Substitutions in a nanobody against a Janibacter XRE family regulator

The target is a DNA-binding XRE family transcriptional regulator from Janibacter, possibly one domain of it: MLSDILASERARITLGQRIGLVLRRHRRECRHSQRDTAQELGWSRSALARAEVDASALALHKIEVLLSLTGHRLAIVPDTGATASSLGEDDDLAWGVPDLIARDAGGRRLPAASTVRFRPSTERLVDGRSIGHESPWVWTHPE

The starting nanobody, numbered sequentially along its chain, was: EVQLVESGGGVVQPGGSLRLSCVASRIILRGHVMAWYRQTPGNQRDWLATIFPNGSANYADSVKGRFTVSRDNAKNTVYLQMNSLRPEDTALYYCRDARYSYWGQGTLVTVSS

All structures and binding effects described here were computed, not measured.

The first variant, R99F in CDR3, was predicted to be strongly deleterious. The arginine had hydrogen-bonded to the backbone of target S68 and rested against target L69 and G71. Phenylalanine has no side-chain hydrogen-bond donor and its ring may fit poorly here, but the variant had no reliable pose in which to check this.

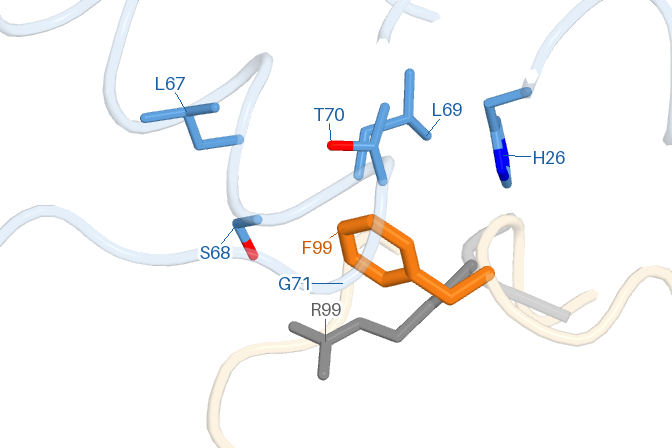
R99F, overlaid on the earlier pose near target H26, S68, L69 and G71, with the old side chain gray, the new one orange and target residues blue. Here and below, any dashes link polar atoms that lie close in one sampled model; the text follows the consensus of the predictions, so the two can differ.

With V33Y in CDR1 and T50H in CDR2, the nanobody was predicted to bind much more weakly. V33 had lain against target L69, while T50 touched target E40 and hydrogen-bonded to its backbone. Two larger rings may have crowded the interface, though the placement was uncertain and neither substitution could be blamed individually.

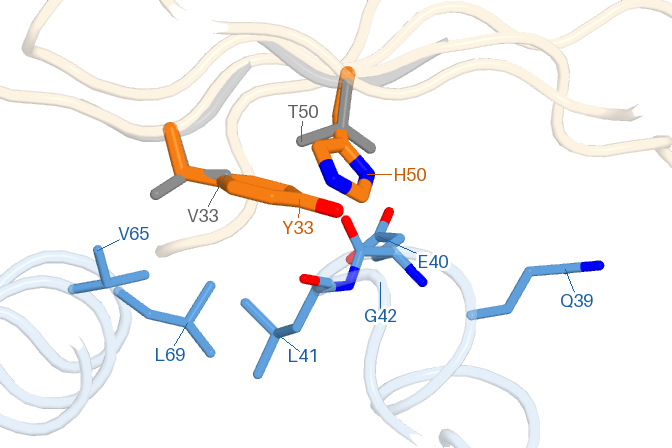
V33Y and T50H, overlaid on the earlier pose near target Q39, E40, L41 and L69.

T50N alone was also predicted to be strongly deleterious, again without a dependable pose. Asparagine can form hydrogen bonds, so polarity was apparently not enough. Threonine's compact, branched shape may be what suits the space beside target E40.

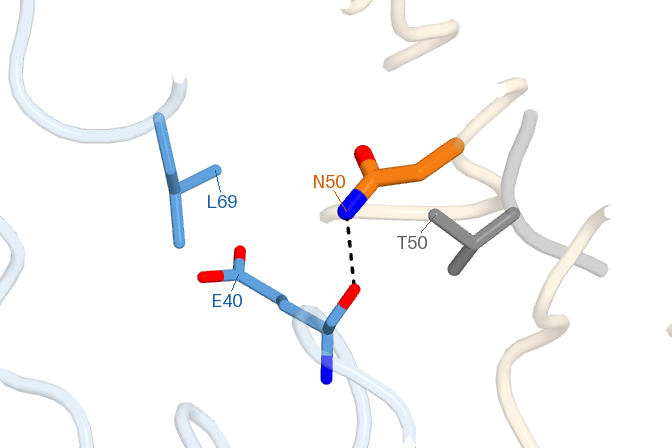
T50N with target E40 and L69.

The pairing of S56E in CDR2 with S101N in CDR3 was predicted to be beneficial. Position 56 had no lasting target contact before or after, and N101 lay against target C30 as the serine had. These contacts did not explain the gain. Both substitutions were carried forward in the new running best.

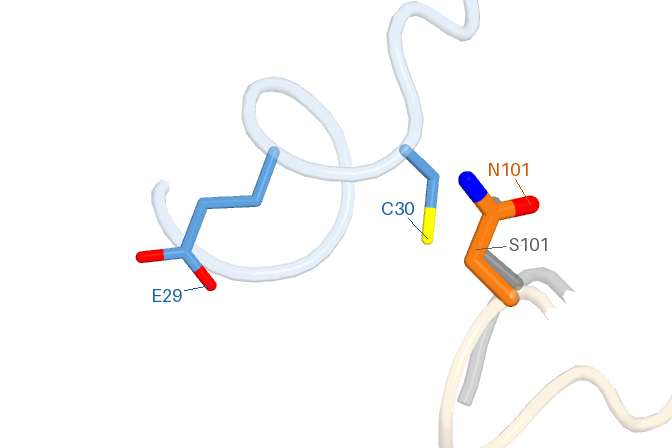
S101N with target E29 and C30.

G31Y in CDR1 was predicted to weaken binding. The glycine backbone had hydrogen-bonded to target S68, which the tyrosine only grazed. Binder P53 gained contact with target S68 and binder R96 bonded to target H32, but this evidently did not compensate. Glycine may have allowed a loop shape that tyrosine disfavors.

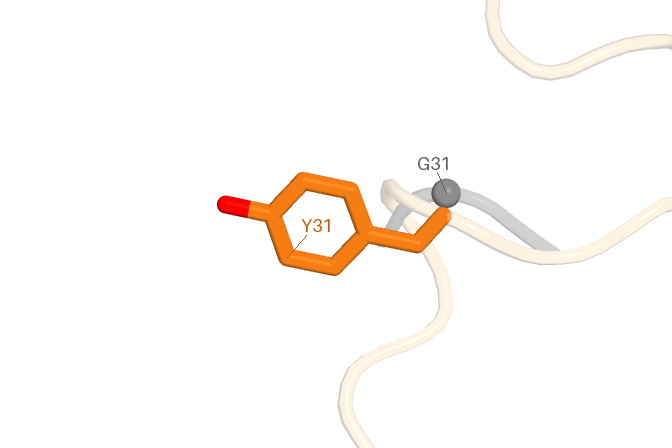
G31Y, with no target residue near enough to be drawn.

For V33A, the predicted effect was deleterious. Alanine still touched target L69, and binder P53 reached target S68. However, binder G31 and R99 lost their hydrogen bonds to S68, and binder A35 lost contact with target E40. Shrinking this side chain seems to have shifted its neighbors. The running best kept valine.

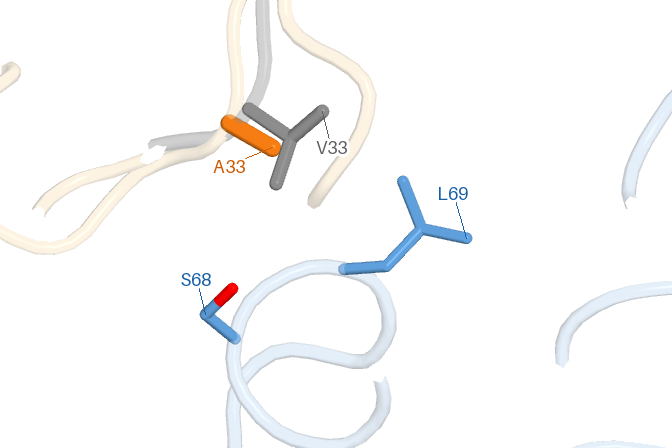
V33A with target S68 and L69.

Combining V33A with A98S in CDR3 gave a variant predicted to bind much more weakly than the running best. S98 kept the alanine's backbone hydrogen bond to target H26 and also touched target L69. The other gains and losses matched those of V33A alone, so the contacts left the larger drop unexplained.

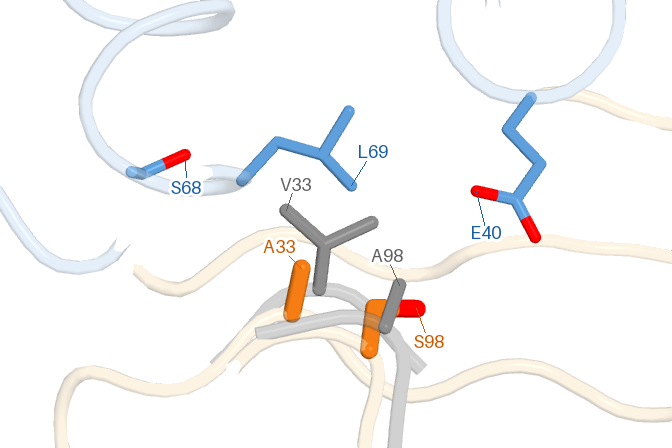
A98S and V33A with target E40, S68 and L69.

R96Y, at the base of CDR3, was predicted to be deleterious. The arginine's salt bridge with target E40 gave way to a tyrosine that lay against target H32 and hydrogen-bonded to it. Binder G31 and R99 again lost their bonds to target S68, and binder A35 its contact with E40. A neutral ring was probably a poor exchange for a positive charge beside this glutamate.

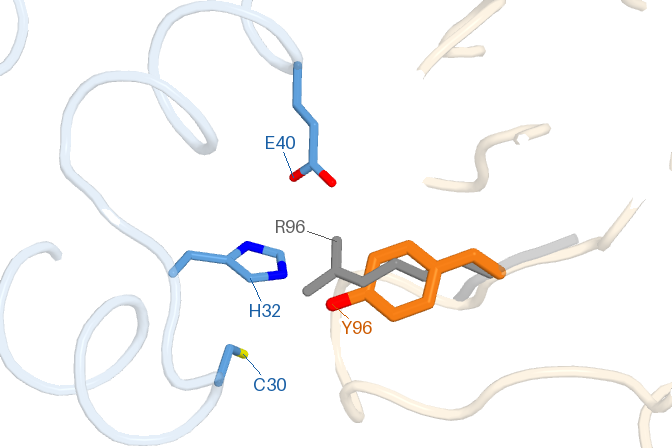
R96Y with target C30, H32 and E40.

Weaker binding was also predicted for R99Q. In the running best, R99 hydrogen-bonded to the backbone of target S68 and, through its own backbone, to target H26. Glutamine kept only the contact with target G71, and binder A35 came away from target E40. Losing both bonds, with nothing in their place, likely accounted for the decline.

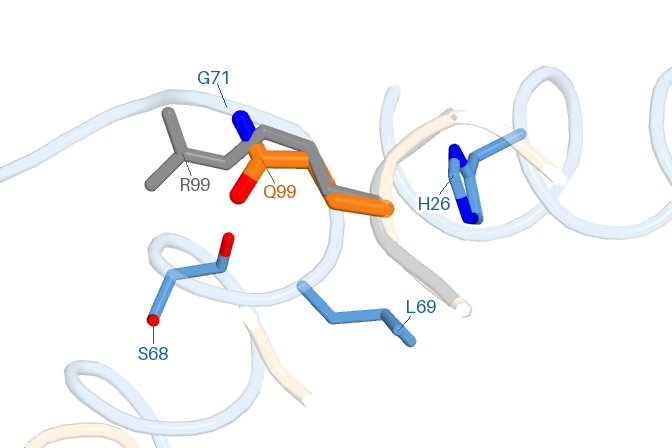
R99Q with target H26, S68, L69 and G71.

A57T in CDR2 was predicted to be neutral. Neither residue made lasting contact with the target, so the added hydroxyl and methyl groups presumably had little to act on. Alanine was retained.

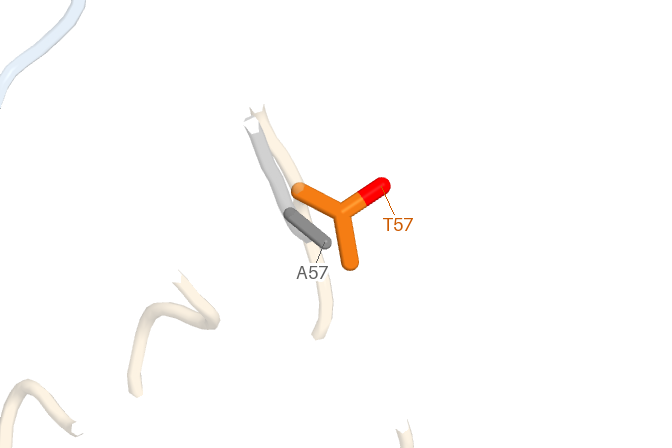
A57T, with no target residue close enough to be shown.

Together, G31Y and A98S were predicted to be strongly deleterious. Position 31 lost its backbone hydrogen bond to target S68, and position 98 its bond to target H26, leaving only glancing contacts at both. Binder V33 and P53 now touched target S68, but binder R99 lost its bond there and binder A35 left target E40. Both loops appeared to have loosened their hold.

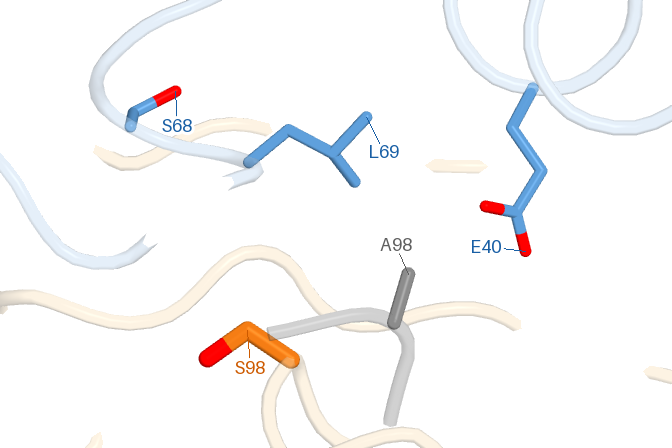
A98S with target E40, S68 and L69.

The variant carrying V33A and R99P was predicted to bind more tightly. A33 now lay against target S68 and L69 and formed a backbone-to-backbone hydrogen bond with S68. P99 gave up the arginine's bond to S68, but kept the backbone bond to target H26 and nestled against target L69 and G71. Binder P53, E56 and N58 gained contacts with target S68, H61 and G42 respectively, while binder G31 lost its bond to S68 and binder A35 its contact with target E40.

Proline restricts the backbone and may have held CDR3 in a shape that let the small alanine approach the target's helix. V33A alone had been unfavorable and R99P was never tried alone, so the gain could be assigned only to the pair. This variant became the running best.

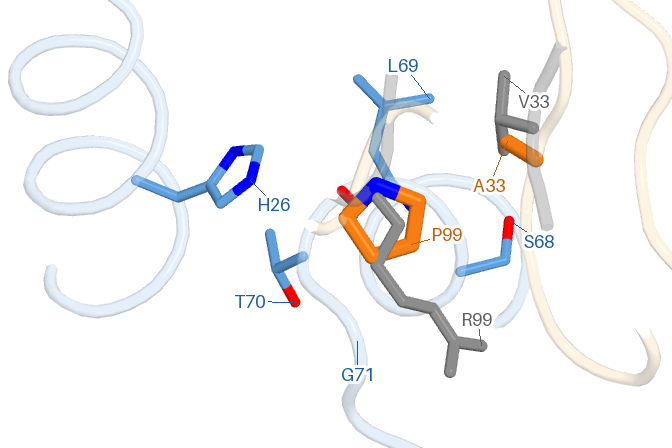
R99P and V33A with target H26, S68, L69 and G71.

On this background, A98S was predicted to be beneficial and was carried forward. Serine kept the backbone bond to target H26 but made less contact with target L69, which binder F52 now touched. Binder T50 moved its hydrogen bond from the backbone of target E40 to the side chain, and binder N58 bonded to that backbone. Binder Y37 lost its bond to E40, and binder E56 its bond to target H61. The gain may have come from this rearrangement. Both earlier variants containing A98S had fared badly, which suggests that its effect depended on its neighbors.

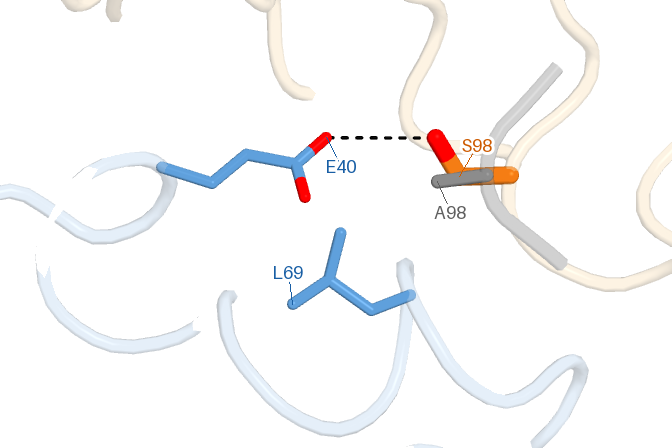
A98S with target E40 and L69.

N54W in CDR2 was predicted to make the nanobody bind more weakly. Asparagine had only brushed target V65, whereas tryptophan spread across target H61, E64 and V65, and the hydrogen bonds lost in the previous step returned. Yet binder A33 no longer packed against target S68, and binder T50 lost its packing and side-chain bond with target E40. The large ring may have gained surface at the edge by disturbing the center. Asparagine stayed.

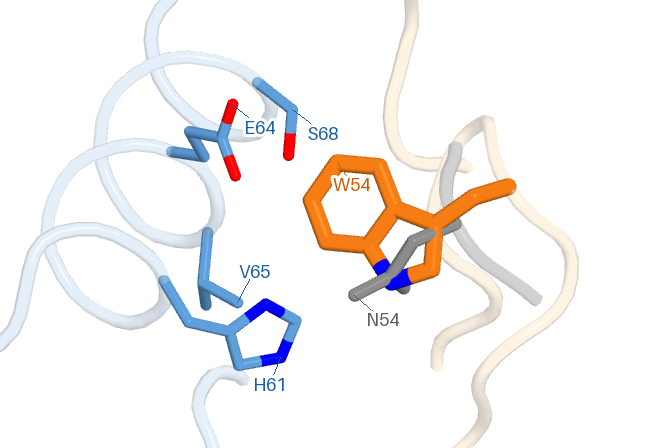
N54W with target H61, E64, V65 and S68.

The prediction for S98R was beneficial, making it the new running best. Arginine preserved the backbone bond to target H26, formed a salt bridge with target E40, hydrogen-bonded to target H32 and lay against target E40 and L69. Binder R96 also gained a bond to target H32. Arginine probably suited this spot because its long stem could cover the leucine while its charged tip reached the glutamate.

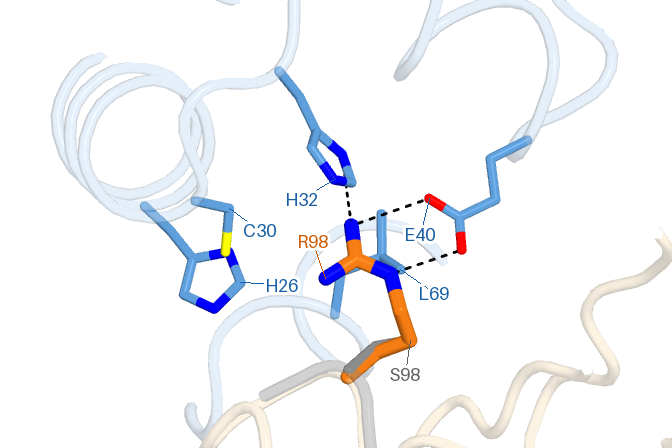
S98R with target H26, C30, H32, E40 and L69.

Restoring the original serines with E56S and N101S was predicted to be neutral. E56 had only skimmed target V65, and N101 target H26 and C30. The serines kept just a faint contact between position 101 and C30, while binder N58 gained contact with target E40. The pair's earlier advantage was no longer apparent, and the running best remained unchanged.

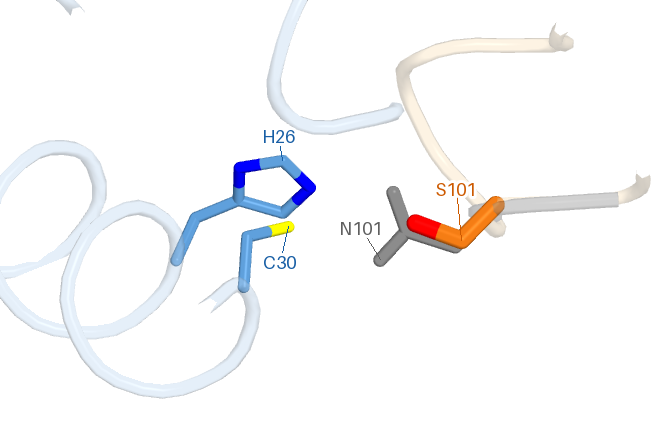
N101S with target H26 and C30.

The best design overall carried V33A, S56E, A98R, R99P and S101N. It had a confidently modelled interface and was predicted to bind much more tightly than the starting nanobody.

Its sequence was: EVQLVESGGGVVQPGGSLRLSCVASRIILRGHAMAWYRQTPGNQRDWLATIFPNGEANYADSVKGRFTVSRDNAKNTVYLQMNSLRPEDTALYYCRDRPYNYWGQGTLVTVSS

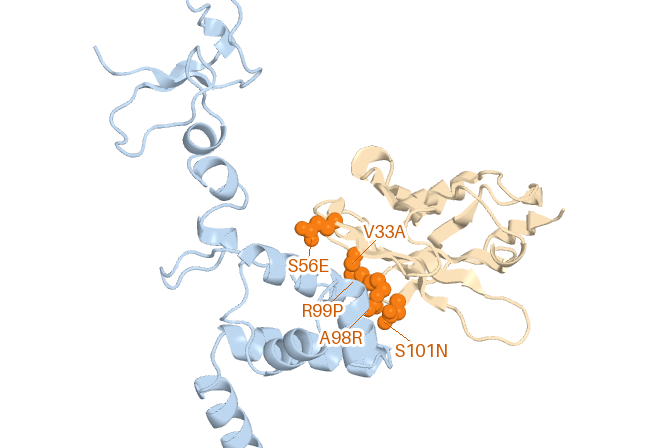
The final complex, with the target pale blue, the binder pale orange and side chains that differ from the start as orange spheres.

Against this target, the predictions favor a binder that engages E40 and the helical patch at S68 and L69 together. Target E40 is best met by a long, positive side chain at binder position 98 and a compact threonine at 50, supported by binder W47 and the backbone-directed hydrogen bonds of N58. The helical patch favors a small alanine at binder position 33 when paired with proline at 99, with binder F52 and P53 adding nonpolar cover. Binder R96 and R98 bond to target H32, while the backbone at 98 and 99 holds target H26.

The predictions disfavor aromatic replacements at binder positions 31, 54, 96 and 99, glutamine at 99, asparagine at 50, and the pairing of Y33 with H50. Positions 56, 57 and 101 appear more tolerant. Substitutions at 33 and 98 are best judged in combination with their neighbors, since the same residue appeared in both weaker and tighter predicted binders.